The binder covers an acidic, helical surface on a histidine kinase from Flavobacterium, where glutamate and aspartate side chains lie beside a small hydrophobic patch of phenylalanine and methionine. All structures and binding effects described here are computed, not measured.

Target sequence: MTNLTIFYTDDDEDDLSFFEDAVESLPEKIQLKTYNGGDKLLVAIYNPPPTPHVVFLDLNMPGKNGFDVLTELRNSEKKDIPVIIFSTSNEPGIIEKCRLLGANLFITKPVLMKDIVKSIEHALRINWKEFVPDTKNFVYKS

Starting binder, a 113-residue nanobody: EVQLVESGGGVVQPGGSLRLSCVASRITVSGRRMAWYRQTPGNQRDWLATIHKSGTLMYADSVKGRFTVSRDNAKNTVYLQMNSLRPEDTALYYCRDKTDDYWGQGTLVTVSS

Modelled complex:
Amino acid sequence: MTNLTIFYTDDDEDDLSFFEDAVESLPEKIQLKTYNGGDKLLVAIYNPPPTPHVVFLDLNMPGKNGFDVLTELRNSEKKDIPVIIFSTSNEPGIIEKCRLLGANLFITKPVLMKDIVKSIEHALRINWKEFVPDTKNFVYKS
Amino acid sequence: EVQLVESGGGVVQPGGSLRLSCVASRITVSGRRMAWYRQTPGNQRDWLATIHKSGTLMYADSVKGRFTVSRDNAKNTVYLQMNSLRPEDTALYYCRDKTDDYWGQGTLVTVSS
Repeated sequence: MTNLTIFYTDDDEDDLSFFEDAVESLPEKIQLKTYNGGDKLLVAIYNPPPTPHVVFLDLNMPGKNGFDVLTELRNSEKKDIPVIIFSTSNEPGIIEKCRLLGANLFITKPVLMKDIVKSIEHALRINWKEFVPDTKNFVYKS
Repeated sequence: EVQLVESGGGVVQPGGSLRLSCVASRITVSGRRMAWYRQTPGNQRDWLATIHKSGTLMYADSVKGRFTVSRDNAKNTVYLQMNSLRPEDTALYYCRDKTDDYWGQGTLVTVSS
């Protein structure tokens, strides 16, 4: 097992596609799985293989939104999967809610490809077994 | 069956230019995610550029500013304009339909002095 697996869920087809391009631009061998809804993400998590090393999760999705997904995951047998919130919604109340619900990291979606790449690179450098979110390290700004 | 046929490869000196073409049949390139990749011997295919469904253009950092992807819907063709070519651009270049995951056969570009 030499490749990292990333799951990314977002209802925006363009955001999914941009993220795919960013992953493909990296030198690392990454297995990327994309899902266009929270329900589809949860089905995939509960039915390995593959098992994600980290999940990128959008907040604003119809039906089961990112808060619903995060809450369900943290109350499940898969509660230890690292989750990065990847969202355009970045108000302080939203960020704090994500932290309290058990997200590991918050990233405001960048608009530039280079910054999407930097965000993924940052996530790949984290040792999730040793990472403990706090008010200083919870938000990543590319 | 779906076919993507690349052409325009050849031998060029460093600093030169080439334009690659990818002609599609049995699919239309309009409204599809179309991309260019390249592969050097012993390595996996590297992503270079995508035209997204919306028309947004994305480029790998290694080629940004030197390569331009475009499409001509009337000719059902995707282009890769390659300028300021370097020896490290030597590779087999592939066109891909990312919407339905079709690949072309590739066209060879050699950049040598």

Numbering runs sequentially along each chain, without an antibody scheme. Each variant is compared with its parent, the best design so far.

## Variant 1

The binder's Lys53, in CDR2, forms a salt bridge with target Glu13. Would you expect lysine 53 to serine to destabilise the complex?

Prediction: No, stability likely stays about the same, and Lys53 is retained. Serine only grazes target Asp14, so the lost bridge seems to contribute little.

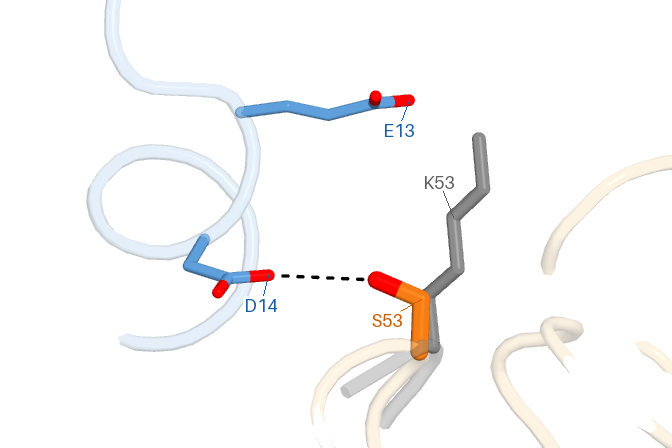
Lysine 53 to serine near target Glu13 and Asp14, with the old side chain gray, the new one orange and target residues blue. The close-ups each come from a single predicted structure, whose polar contacts are dashed; the discussion ignores those that don't recur across predictions.

## Variant 2

Binder Met58, in CDR2, rests against target Phe18 and Met113. Is methionine 58 to glutamine expected to enhance or reduce affinity?

Prediction: Expected to reduce it, so Met58 stays. The variant cannot be placed reliably, but a polar amide probably suits this hydrophobic patch poorly.

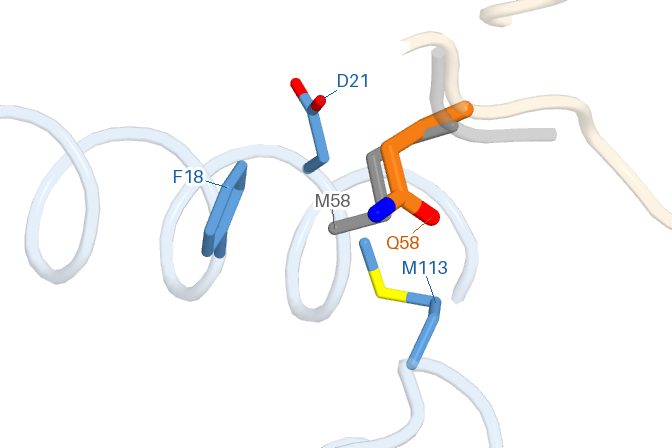
Methionine 58 to glutamine, with target Phe18, Asp21 and Met113.

## Variant 3

Binder Thr99, in CDR3, makes no consistent target contact. Would threonine 99 to proline be a gain or a loss for binding?

Prediction: Neither, and the parent stands. Proline also lacks a lasting contact, which may explain the similar result.

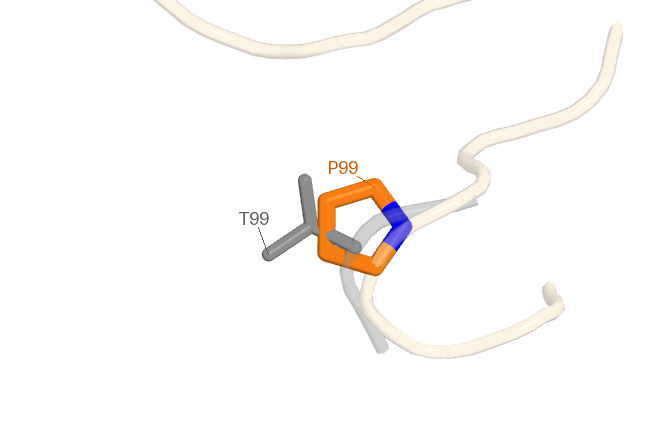
Threonine 99 to proline, with no target residue close enough to draw.

## Variant 4

Binder His52, in CDR2, touches target Ser17 and Phe18 and hydrogen-bonds to Asp21. With histidine 52 to tryptophan, would the complex be more or less stable?

Prediction: Less stable, so His52 stays. No dependable binding geometry emerges; the larger ring may crowd the helix and disrupt the hydrogen bond.

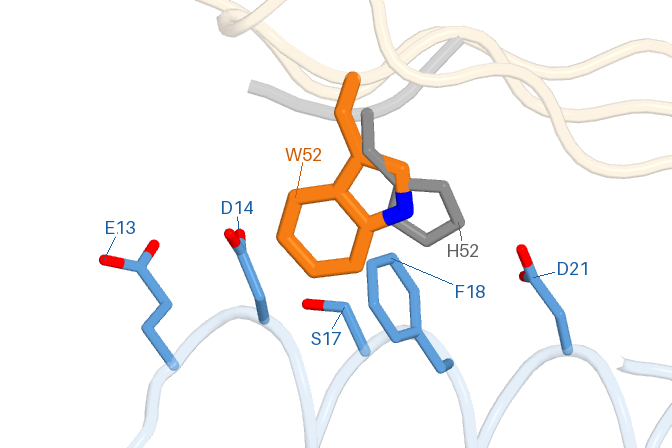
Histidine 52 to tryptophan, overlaid on the parent's pose, with target Glu13, Asp14, Ser17, Phe18 and Asp21.

## Variant 5

Binder Thr50, in CDR2, touches and hydrogen-bonds to target Asp21. Would you expect threonine 50 to lysine to destabilise the complex?

Prediction: Yes, the complex is likely destabilised, and Thr50 remains. The new contacts are uncertain. Despite its complementary charge, lysine may be too long for this spot.

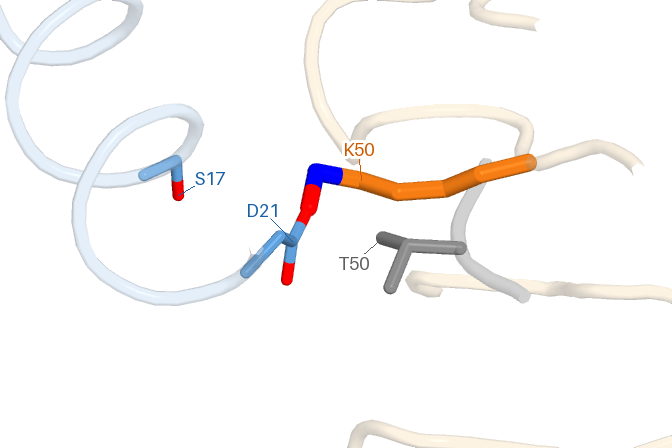
Threonine 50 to lysine, with target Ser17 and Asp21.

## Variant 6

Binder Arg33, in CDR1, touches and hydrogen-bonds to target Ser17 and forms a salt bridge with Glu20. Is arginine 33 to glutamine expected to enhance or reduce affinity?

Prediction: Expected to enhance it greatly, and this variant becomes the parent. Gln33 still touches target Ser17 and now hydrogen-bonds to Asp14. Binder Trp47 and His52 gain hydrogen bonds to target Asp21 and Ser17, respectively. Binder Arg96 switches its salt bridge from target Glu24 to Glu20, and binder Lys98 also loses its bridge to Glu24. Removing the long arginine may let neighbouring side chains settle better along the helix.

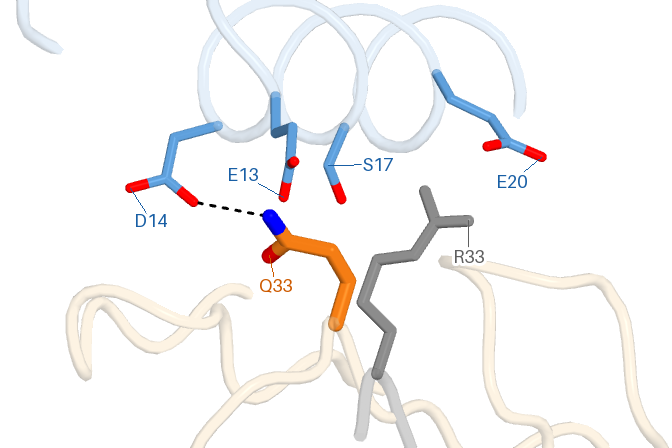
Arginine 33 to glutamine, with target Glu13, Asp14, Ser17 and Glu20.

## Variant 7

Binder Lys98, in CDR3, now hydrogen-bonds to target Ser17 and forms salt bridges with Glu20 and Asp21. Would lysine 98 to leucine be a gain or a loss for binding?

Prediction: A large loss, so Lys98 stays. The binder sits differently, with Leu98 against target Val111 and Leu112 and a backbone hydrogen bond to Met113. Losing the positive charge probably removes an anchor to the acidic helix.

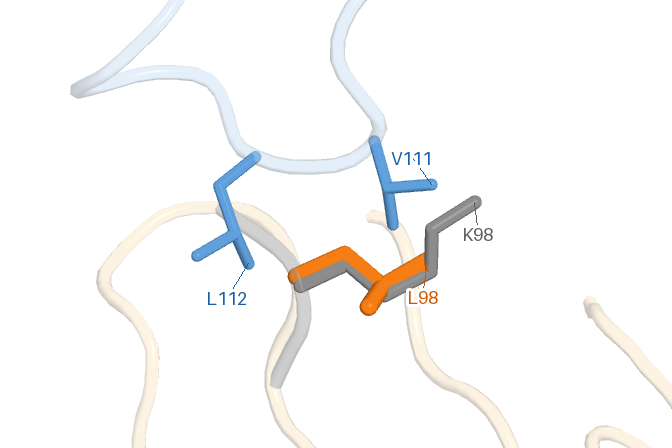
Lysine 98 to leucine, with the parent overlaid on the new pose beside target Val111 and Leu112.

## Variant 8

Binder Thr56, in CDR2, lies against target Phe18. With threonine 56 to isoleucine, would the complex be more or less stable?

Prediction: Less stable, and the edit is dropped. Isoleucine still meets Phe18, but binder Lys98 loses its bridge to target Glu20. The extra bulk may disturb the fit.

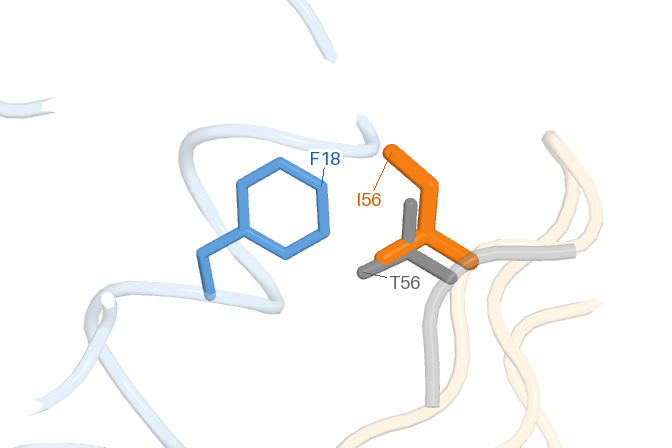
Threonine 56 to isoleucine, with target Phe18.

## Variant 9

In the parent carrying Gln33, binder Thr99 still has no regular target partner. Would you expect threonine 99 to proline to destabilise this complex?

Prediction: No, the complex is likely stabilised, and Pro99 joins Gln33 in the parent. Proline makes no lasting contact itself. Elsewhere, binder Gln33 reaches target Glu13, while binder His52 touches target Asp14 and binder Lys53 gains a backbone hydrogen bond to it. Lys53 loses its Glu13 bridge, and binder Trp47 and Thr50 lose packing against target Ser25 and Asp21, respectively. Proline restricts the backbone and may favour a CDR3 shape that helps only once Arg33 is replaced.

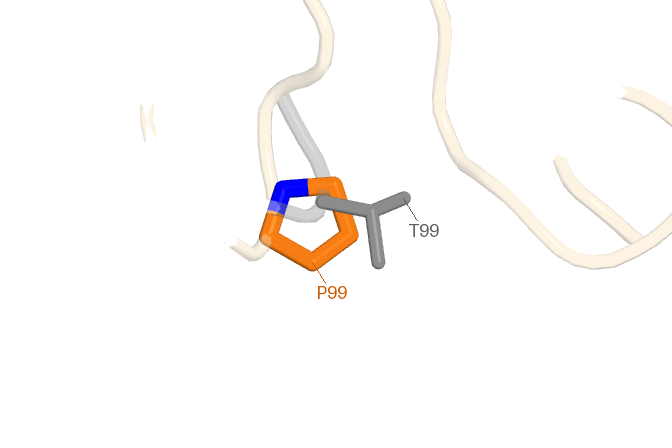
Threonine 99 to proline, with no target residue near enough to show.

## Variant 10

Binder Met58 still sits against target Phe18 and Met113. Is methionine 58 to arginine expected to enhance or reduce affinity?

Prediction: Expected to reduce it, so Met58 remains. Arginine keeps the Met113 contact but loses Phe18. As with glutamine, a polar end seems ill suited to this patch, however acidic its surroundings.

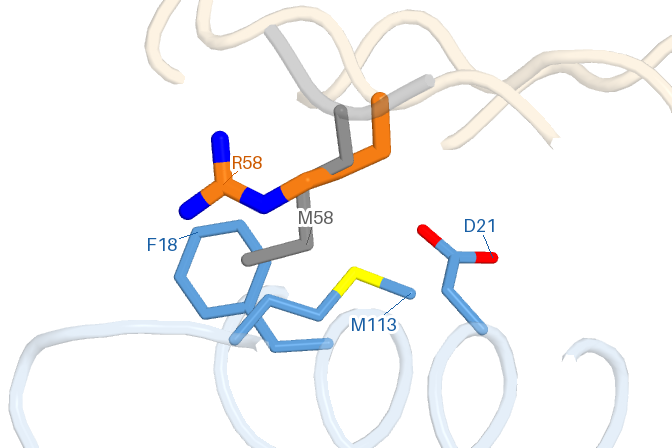
Methionine 58 to arginine, with target Phe18, Asp21 and Met113.

## Variant 11

Binder Lys98 hydrogen-bonds to target Ser17 and pairs with Glu20 and Asp21. Would lysine 98 to glutamate be a gain or a loss for binding?

Prediction: A large loss, and the parent stands. No trustworthy arrangement is found. Like leucine, glutamate cannot form those salt bridges, and it probably repels both acids too.

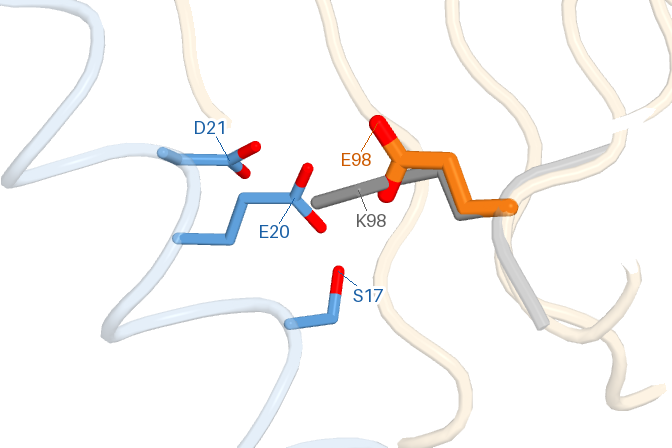
Lysine 98 to glutamate, overlaid on the parent's pose, with target Ser17, Glu20 and Asp21.

## Variant 12

Binder Ser54, in CDR2, hydrogen-bonds to target Asp14 through both backbone and side chain. With serine 54 to tyrosine, would the complex be more or less stable?

Prediction: Much less stable, so Ser54 stays. Tyrosine leans on target Phe18 instead of bonding to Asp14. Binder Tyr37 loses its packing against target Glu24, and binder Trp47 its hydrogen bond to target Asp21. The ring probably cannot fit where serine does.

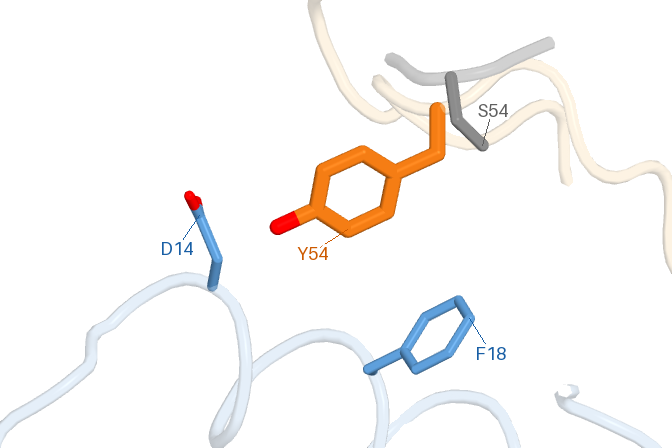
Serine 54 to tyrosine, with the parent overlaid on the new pose beside target Asp14 and Phe18.

## Variant 13

Binder His52 now touches target Asp14, Ser17 and Phe18 and hydrogen-bonds to Ser17 and Asp21. Would you expect histidine 52 to leucine to destabilise the complex?

Prediction: Yes, likely by a wide margin, and His52 is kept. The variant's placement is unresolved. Leucine's side chain cannot hydrogen-bond and tryptophan's is bulky, suggesting that this site needs a compact polar ring.

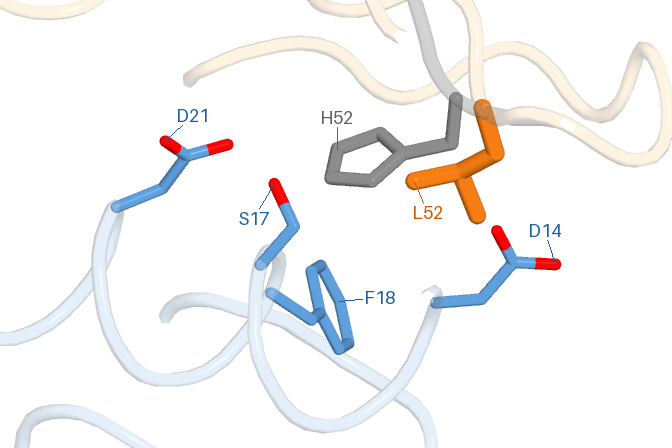
Histidine 52 to leucine, with target Asp14, Ser17, Phe18 and Asp21.

## Variant 14

Binder Ser54 holds target Asp14 through hydrogen bonds. Is serine 54 to phenylalanine expected to enhance or reduce affinity?

Prediction: Expected to reduce it sharply, so the edit is dropped. The new contacts cannot be assigned reliably. As with tyrosine, swapping a small hydrogen-bonding group for a large ring is the likely cause.

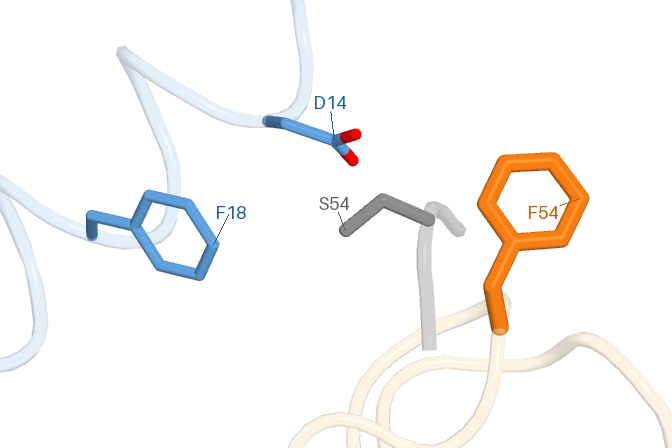
Serine 54 to phenylalanine, with target Asp14 and Phe18.

## Variant 15

With Pro99 in the parent, binder Thr56 still touches target Phe18. Would threonine 56 to isoleucine be a gain or a loss for binding here?

Prediction: A large loss, and Thr56 stays. Isoleucine keeps the Phe18 contact, and binder Trp47 regains target Ser25. These contacts do not explain the drop.

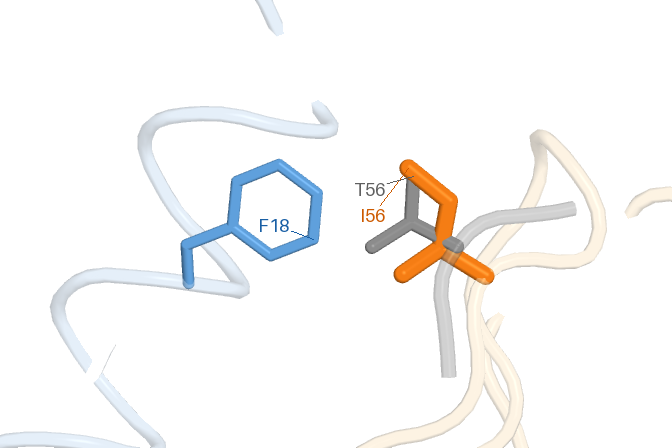
Threonine 56 to isoleucine, beside target Phe18.

## Variant 16

Binder Thr56 presents a short, polar side chain to target Phe18. With threonine 56 to methionine, would the complex be more or less stable?

Prediction: Less stable, so the parent stands. Methionine also touches Phe18, leaving the cause unclear. Both replacements are larger and lack threonine's hydroxyl, and either difference may matter.

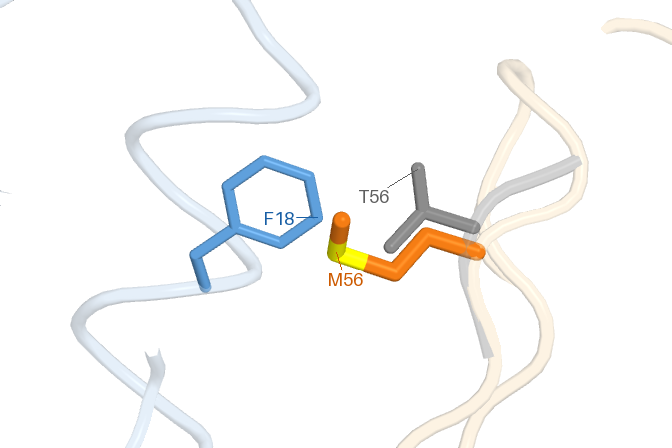
Threonine 56 to methionine, with target Phe18.

## Variant 17

Binder Gln33 touches target Glu13, Asp14 and Ser17 and hydrogen-bonds to Asp14. Would you expect glutamine 33 to alanine to destabilise the complex?

Prediction: No, stability likely stays about the same, and Gln33 is retained. Alanine only brushes Ser17. Binder Thr50 regains packing against target Asp21, while binder His52 loses target Asp14. The earlier gain at position 33 therefore probably owes more to removing arginine than to glutamine's own contacts.

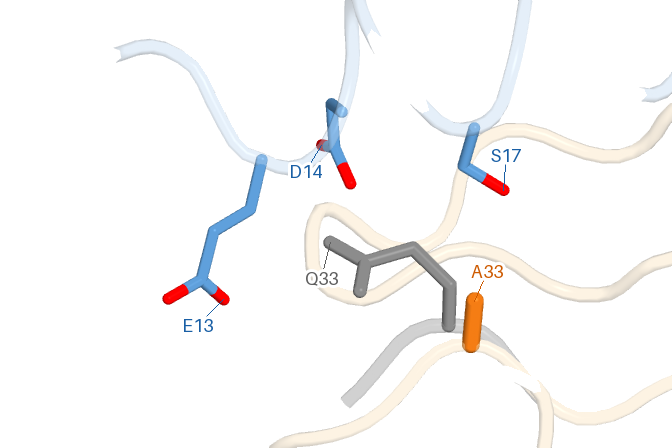
Glutamine 33 to alanine, with target Glu13, Asp14 and Ser17.

## What this target favours

The best design combines arginine 33 to glutamine with threonine 99 to proline. It is predicted to bind far better than the starting nanobody, with a confidently modelled interface.

Final sequence: EVQLVESGGGVVQPGGSLRLSCVASRITVSGRQMAWYRQTPGNQRDWLATIHKSGTLMYADSVKGRFTVSRDNAKNTVYLQMNSLRPEDTALYYCRDKPDDYWGQGTLVTVSS

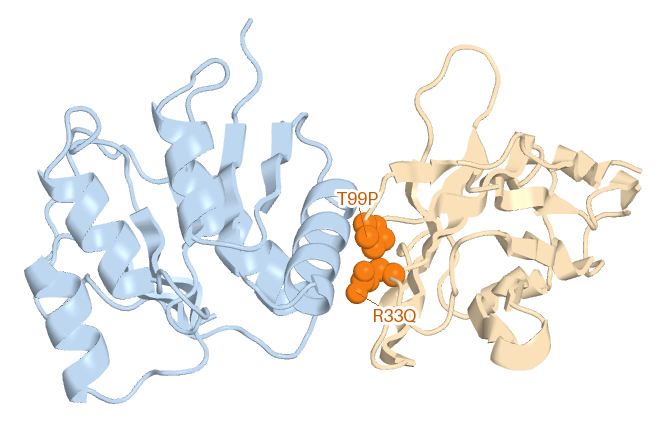
The final complex, with the target pale blue, the binder pale orange and the edited side chains, Gln33 and Pro99, as orange spheres.

The predictions favour a polar core on the binder: positively charged Lys98 facing target Glu20 and Asp21, compact His52 bonding to target Ser17 and Asp21, and small Ser54 bonding to target Asp14. Beside it, hydrophobic Met58 and short Thr56 cover target Phe18, and Thr50 bonds to target Asp21. The binder's framework residues Tyr37 and Trp47 and its CDR3 Arg96 also engage the acidic helix, though no variant tests them.

Binder position 33 does better with glutamine or alanine than with arginine, proline at 99 helps alongside Gln33, and position 53 tolerates serine in the starting design. The predictions argue against removing the positive charge at 98, leucine or tryptophan at 52, aromatic rings at 54, larger hydrophobic residues at 56 and polar ones at 58. Nor do they reward positive charge everywhere on this acidic surface: lysine at 50 and arginine at 33 or 58 are all disfavoured.